Designing a nanobody against LolA

The target is the outer membrane lipoprotein carrier protein LolA from Piscirickettsiaceae.

Target sequence: MSGLKWLISMMAIGLLFASHAFADTAVQTGQAEKTKIYQAWAKTPKTQDFVEARHDTLLDVTSDYQGTFHYQNPQHFSLQYHQPIQGRLSMIGDSVKVDFPDKHWQMPLAQVPDIQAFLNPLQALLSGRPKALEDLYDVRYQALPQNGWQLTYQPKANVILTTHDIIVSGVWQHQKAQVQTIQLNFANGDWRRYRMEP

Starting nanobody sequence: QVQLVESGGGSVQPGGSLRLSCVVSGYTYGIYSIGWFRQVPGKGLEWVSGIIRSSGTTYYADSVKGRFTISQDNAKNTVYLQMNSLKPEDTAMYYCAAFPGGGGFNIDLGYWGKGTQVTVSS

Every structure and outcome here is predicted by a model, and none has been measured.

Trial 1. What happens if the binder takes G to Y at position 35 and I to M at position 51? G35 has no steady target contact, and I51 only grazes target Q111.

Result: The design ranks far worse than the start. Y35 meets target V112 and hydrogen bonds to target D114, while M51 has no steady partner. The pose shifts, perhaps to accommodate the tyrosine.

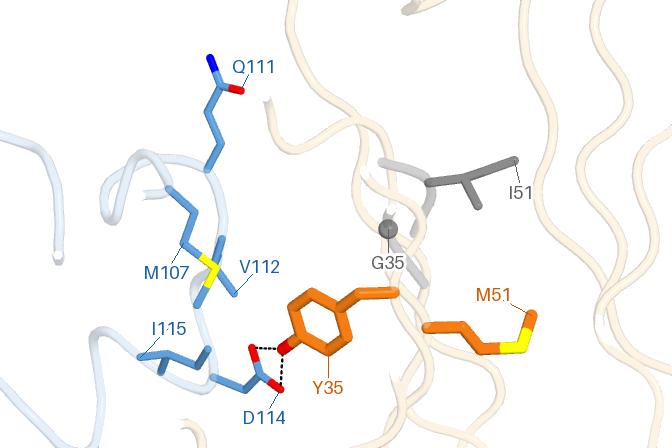
G to Y at position 35 and I to M at position 51, with old side chains gray, new ones orange, and target Q111, V112 and D114 blue. Dashes in these pictures mark polar contacts in a single prediction; the discussion ignores those that don't recur across predictions.

Trial 2. What about I to V at position 34 with P to L at position 100? Binder I34 has no steady target contact, and P100 skims target D114.

Result: Predicted affinity is about unchanged, so the starting design stays. Both new residues only brush the target, which may explain the indifference.

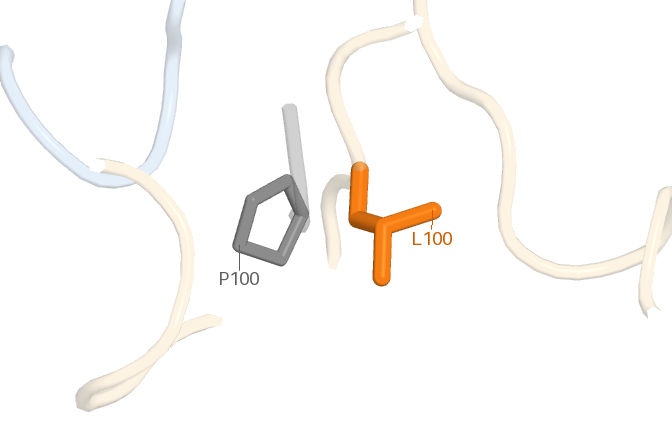
P to L at position 100, with no target residue near enough to draw.

Trial 3. In the binder's CDR3 loop, F99 lies against target W105, M107 and V112, and F105 against target R54, H55 and D56. How do F to W at position 99 and F to I at position 105 fare?

Result: Predicted affinity rises sharply, making this the best design so far. W99 keeps the same partners, while I105 touches target D56 and V61 and hydrogen bonds through its backbone to target R54 and D56. The larger ring may cover its hydrophobic patch better, but either mutation could be responsible.

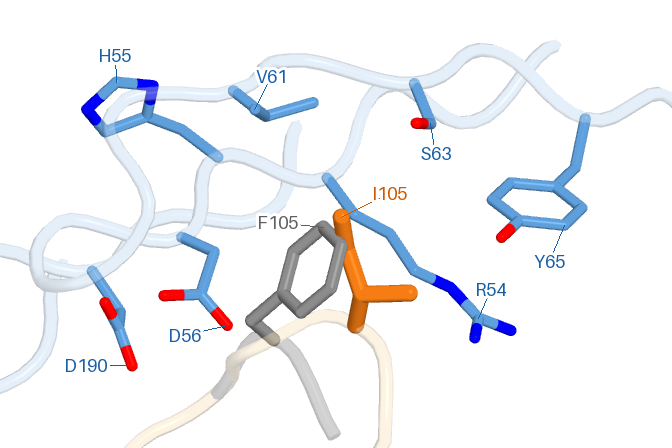
F to I at position 105, beside target R54, H55, D56 and V61.

Trial 4. Binder G102 sits lightly against target D114, F186, N188 and D190. What does G to L at position 102 do?

Result: It ranks far lower. L102 forms a backbone hydrogen bond with target N188, but binder G103 loses its bonds to target D190 and R192, and binder G104 its bond to R192. Glycine probably permits a loop shape that leucine disfavors.

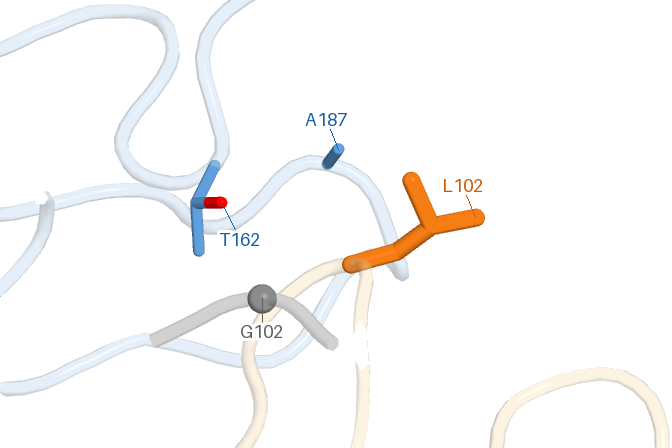
G to L at position 102 near target T162 and A187, with the old binder overlaid on the new pose.

Trial 5. Binder I52 touches target P113, and binder I107 touches target D114 and I115. What follows from I to M at position 52 and I to Y at position 107?

Result: The variant is predicted to bind far worse. M52 adds target Q111 and Y107 adds target F118, while binder W47 loses its hydrogen bond to Q111. These contacts do not readily explain so large a drop.

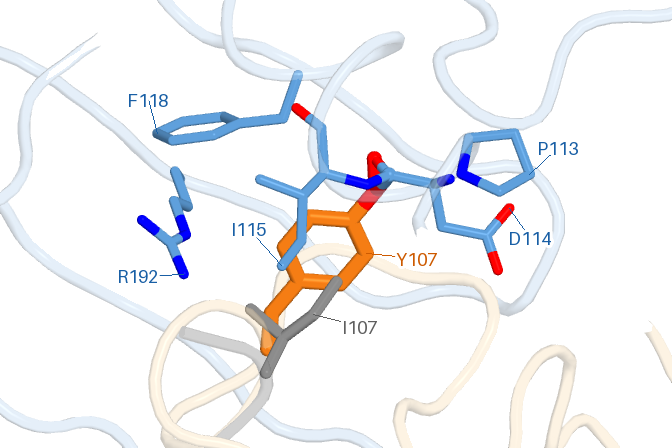
I to Y at position 107, among target D114, I115 and F118.

Trial 6. How about I to F at position 105 with L to N at position 109? Binder I105 contacts target R54, D56 and V61, while binder L109 rests on target F100 and K103 and bonds through its backbone to target W105.

Result: Predicted affinity falls steeply. The pose shifts, F105 only grazes the target, and N109 has no steady contact. Polar asparagine plausibly suits the ring of target F100 poorly, though its effect is not isolated.

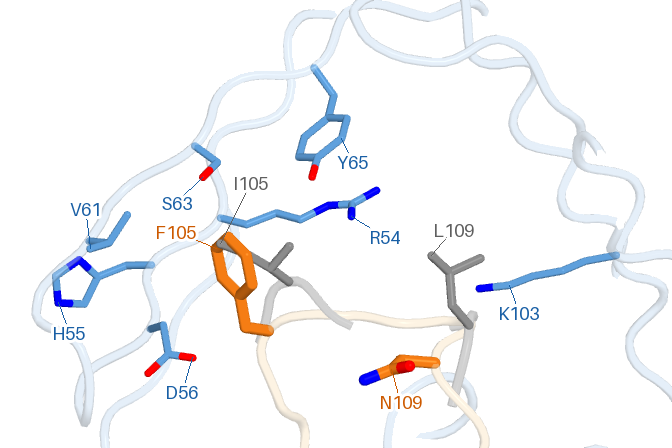
I to F at position 105 and L to N at position 109, with target R54, D56, V61 and K103.

Trial 7. With binder I52 still on target P113 and binder I107 on target D114 and I115, what comes of I to E at position 52 and I to L at position 107?

Result: This pair ranks far worse. L107 touches target I115 and F118, but E52 loses contact, the pose moves, and hydrogen bonds to target Q111 disappear. A charge may be unwelcome against the nonpolar proline.

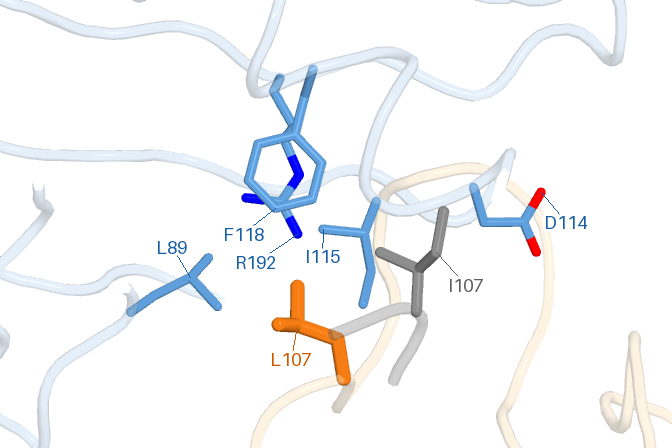
I to L at position 107, near target D114, I115 and F118.

Trial 8. What would you expect from G to Y at position 102 and L to F at position 109? Binder G102 skims the surface around target F186, and binder L109 contacts target F100, K103 and W105.

Result: The design ranks far lower. Y102 lies against target T162, F186 and N188, and F109 keeps target F100 and K103. However, backbone bonds to target D56, W105 and D190 are lost, suggesting that added bulk unsettles the loop.

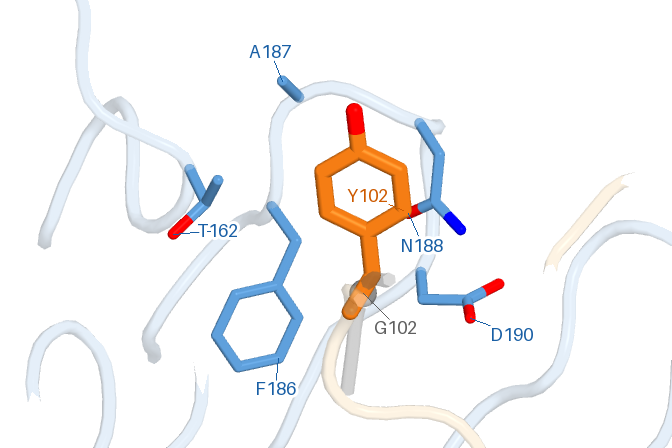
G to Y at position 102, with target T162, F186 and N188.

Trial 9. The backbone of binder G103 hydrogen bonds to target D190 and R192. How does G to Y at position 103 fare?

Result: Predicted affinity falls a long way. Y103 touches target D114, but both it and binder G104 lack the bonds to D190 and R192. That close backbone approach probably needs glycine.

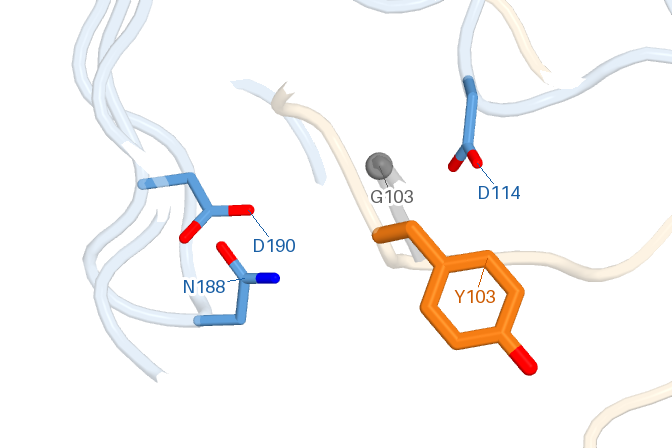
G to Y at position 103 near target D114, N188 and D190, with the old binder overlaid on the new pose.

Trial 10. What about I to F at position 107 alone, where the binder's isoleucine meets target D114 and I115?

Result: It ranks higher and becomes the best design so far. F107 keeps those partners and adds target F118 and F186. Aromatic packing seems to outweigh the loss of polar contacts with target R54. Tyrosine in trial 5 may have suffered from its hydroxyl or its companion mutation.

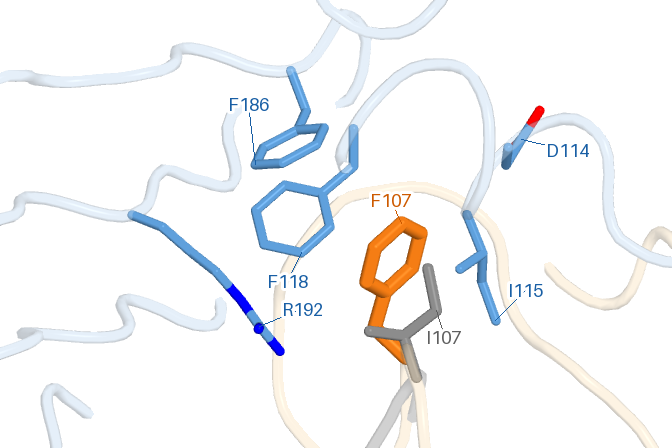
I to F at position 107, among target D114, I115, F118 and F186.

Trial 11. Binder Y59 leans on target A110 and Q111, and binder L109 now on target V98 and F100. What do Y to S at position 59 and L to I at position 109 bring?

Result: The design is predicted to bind better, and both mutations are carried forward. S59 and the backbone of binder I51 hydrogen bond to target Q111, replacing the bond from binder W47. I109 keeps target F100 and bonds through its backbone to target W105. Either site could supply the gain.

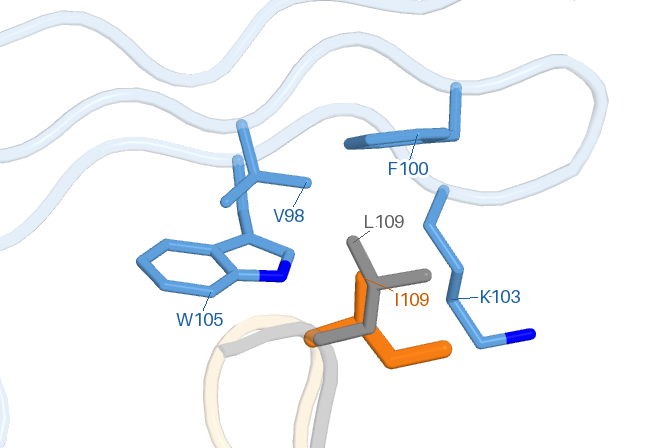
L to I at position 109, beside target V98, F100 and W105.

Trial 12. Binder G50 brushes target Q111, to which binder I51 bonds. What happens with G to Y at position 50 and I to L at position 51?

Result: The variant ranks far worse. It cannot be placed reliably on the target, so contacts offer no explanation, and crowding by tyrosine is only a guess.

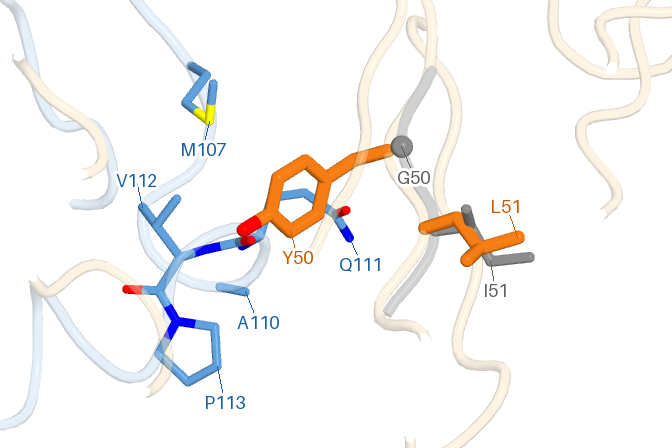
G to Y at position 50 and I to L at position 51, overlaid on the earlier pose near target A110, Q111 and V112.

Trial 13. How do Y to H at position 32 and G to V at position 102 fare? Binder Y32 covers target V112, P113 and D114, while binder G102 grazes the patch around target F186.

Result: Predicted affinity falls sharply. H32 retains only target D114, with a hydrogen bond, and V102 contacts target T162, F186 and N188. As with both earlier replacements of G102, binder G103 loses its bond to target D190, again suggesting a distorted loop.

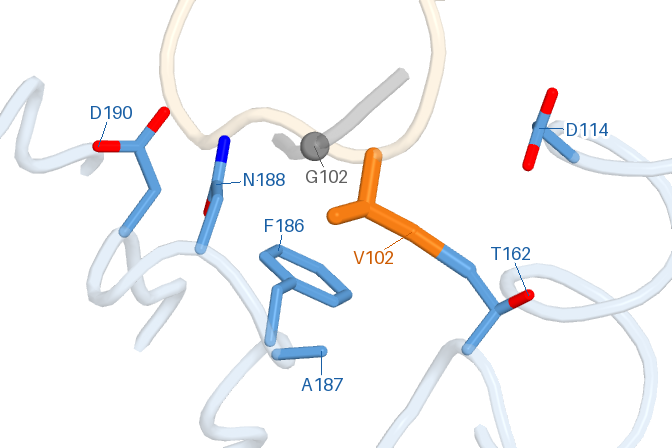
G to V at position 102, with target T162, F186, N188 and D190.

Trial 14. What of Y to M at position 32 with F to I at position 107? Binder Y32 spans target V112 to D114, and binder F107 touches target D114, I115, F118 and F186.

Result: The design ranks lower. M32 merely skims target D114, and I107 reaches neither target phenylalanine. Losing either ring could account for it.

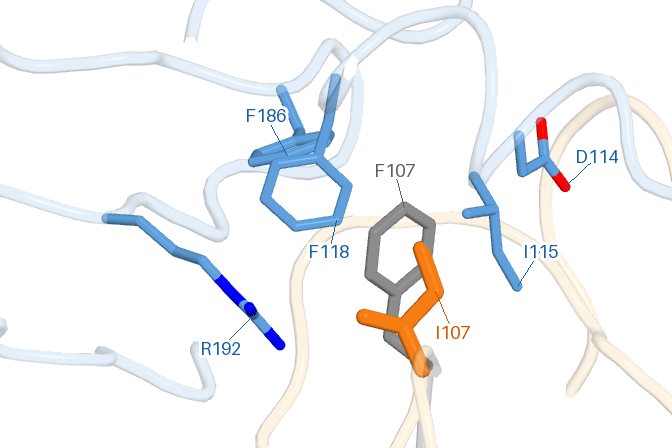
F to I at position 107, near target I115, F118 and F186.

Trial 15. Binder G104 bonds through its backbone to target D190 and R192. What does G to Q at position 104 do?

Result: It is predicted to bind far worse. Q104 keeps only the D190 bond, and neighboring binder G103 and I105 lose backbone bonds too. The loop's shape appears to depend on this glycine as well.

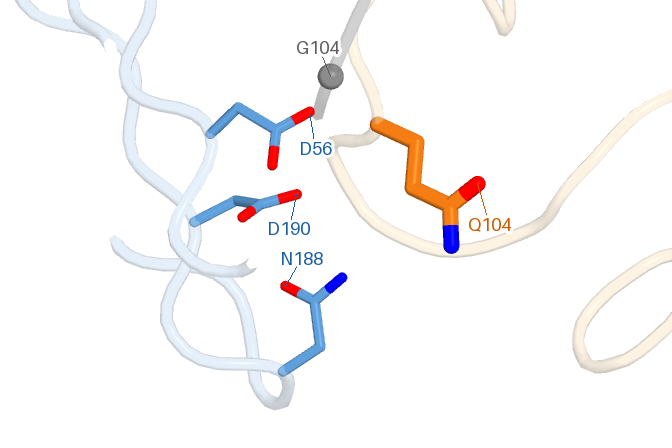
G to Q at position 104, with target D56, N188 and D190.

Trial 16. Binder F107 reaches target F118 and F186, and binder I109 contacts target F100 and W105. What follows from F to I at position 107 and I to L at position 109?

Result: This combination ranks far worse. I107 loses both aromatic partners, L109 loses the bond to target W105, and binder Y32 loses its packing. The two reversions may loosen the interface beyond their own sites.

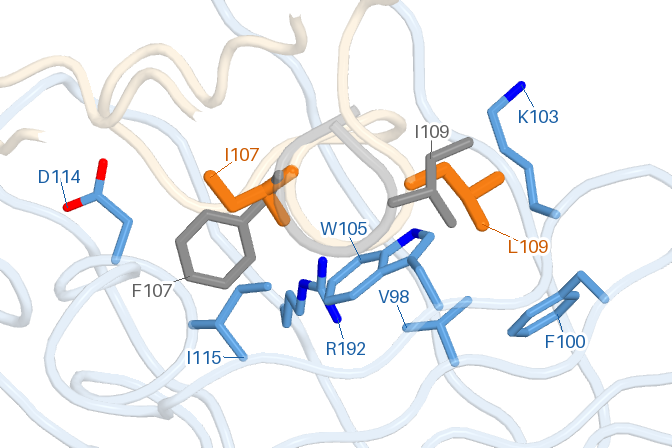
F to I at position 107 and I to L at position 109, with target F100, W105, D114 and I115.

The best design overall comes from trial 11 and ranks far better than the start, carrying S59, W99, I105, F107 and I109.

Final sequence: QVQLVESGGGSVQPGGSLRLSCVVSGYTYGIYSIGWFRQVPGKGLEWVSGIIRSSGTTSYADSVKGRFTISQDNAKNTVYLQMNSLKPEDTAMYYCAAWPGGGGINFDIGYWGKGTQVTVSS

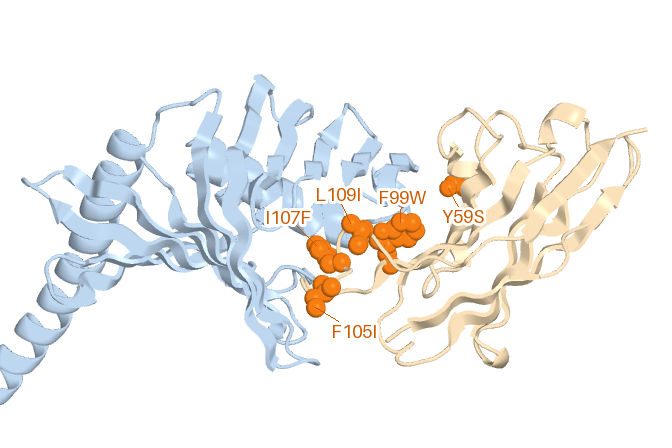
The final complex, with the target pale blue, the binder pale orange, and side chains that differ from the start as orange spheres.

So what does LolA want from a binder? The predictions favor phenylalanine at binder position 107, against target F118 and F186, the only gain traced to a single mutation. They also favor hydrophobic W99 against target W105, M107 and V112, I105 beside target D56, I109 on target F100, and small polar S59 bonding to target Q111, although these arrived in pairs. Aromatic Y32, over target P113, seems worth keeping.

Above all, the predictions favor glycines at binder positions 102 to 104, which appear to let the backbone reach target D190 and R192. Every design replacing one ranks far lower, even when it gains contacts. Less certainly, since the mutations were paired, they disfavor bulk at binder positions 35 and 50, negative charge at 52, and a polar side chain at 109.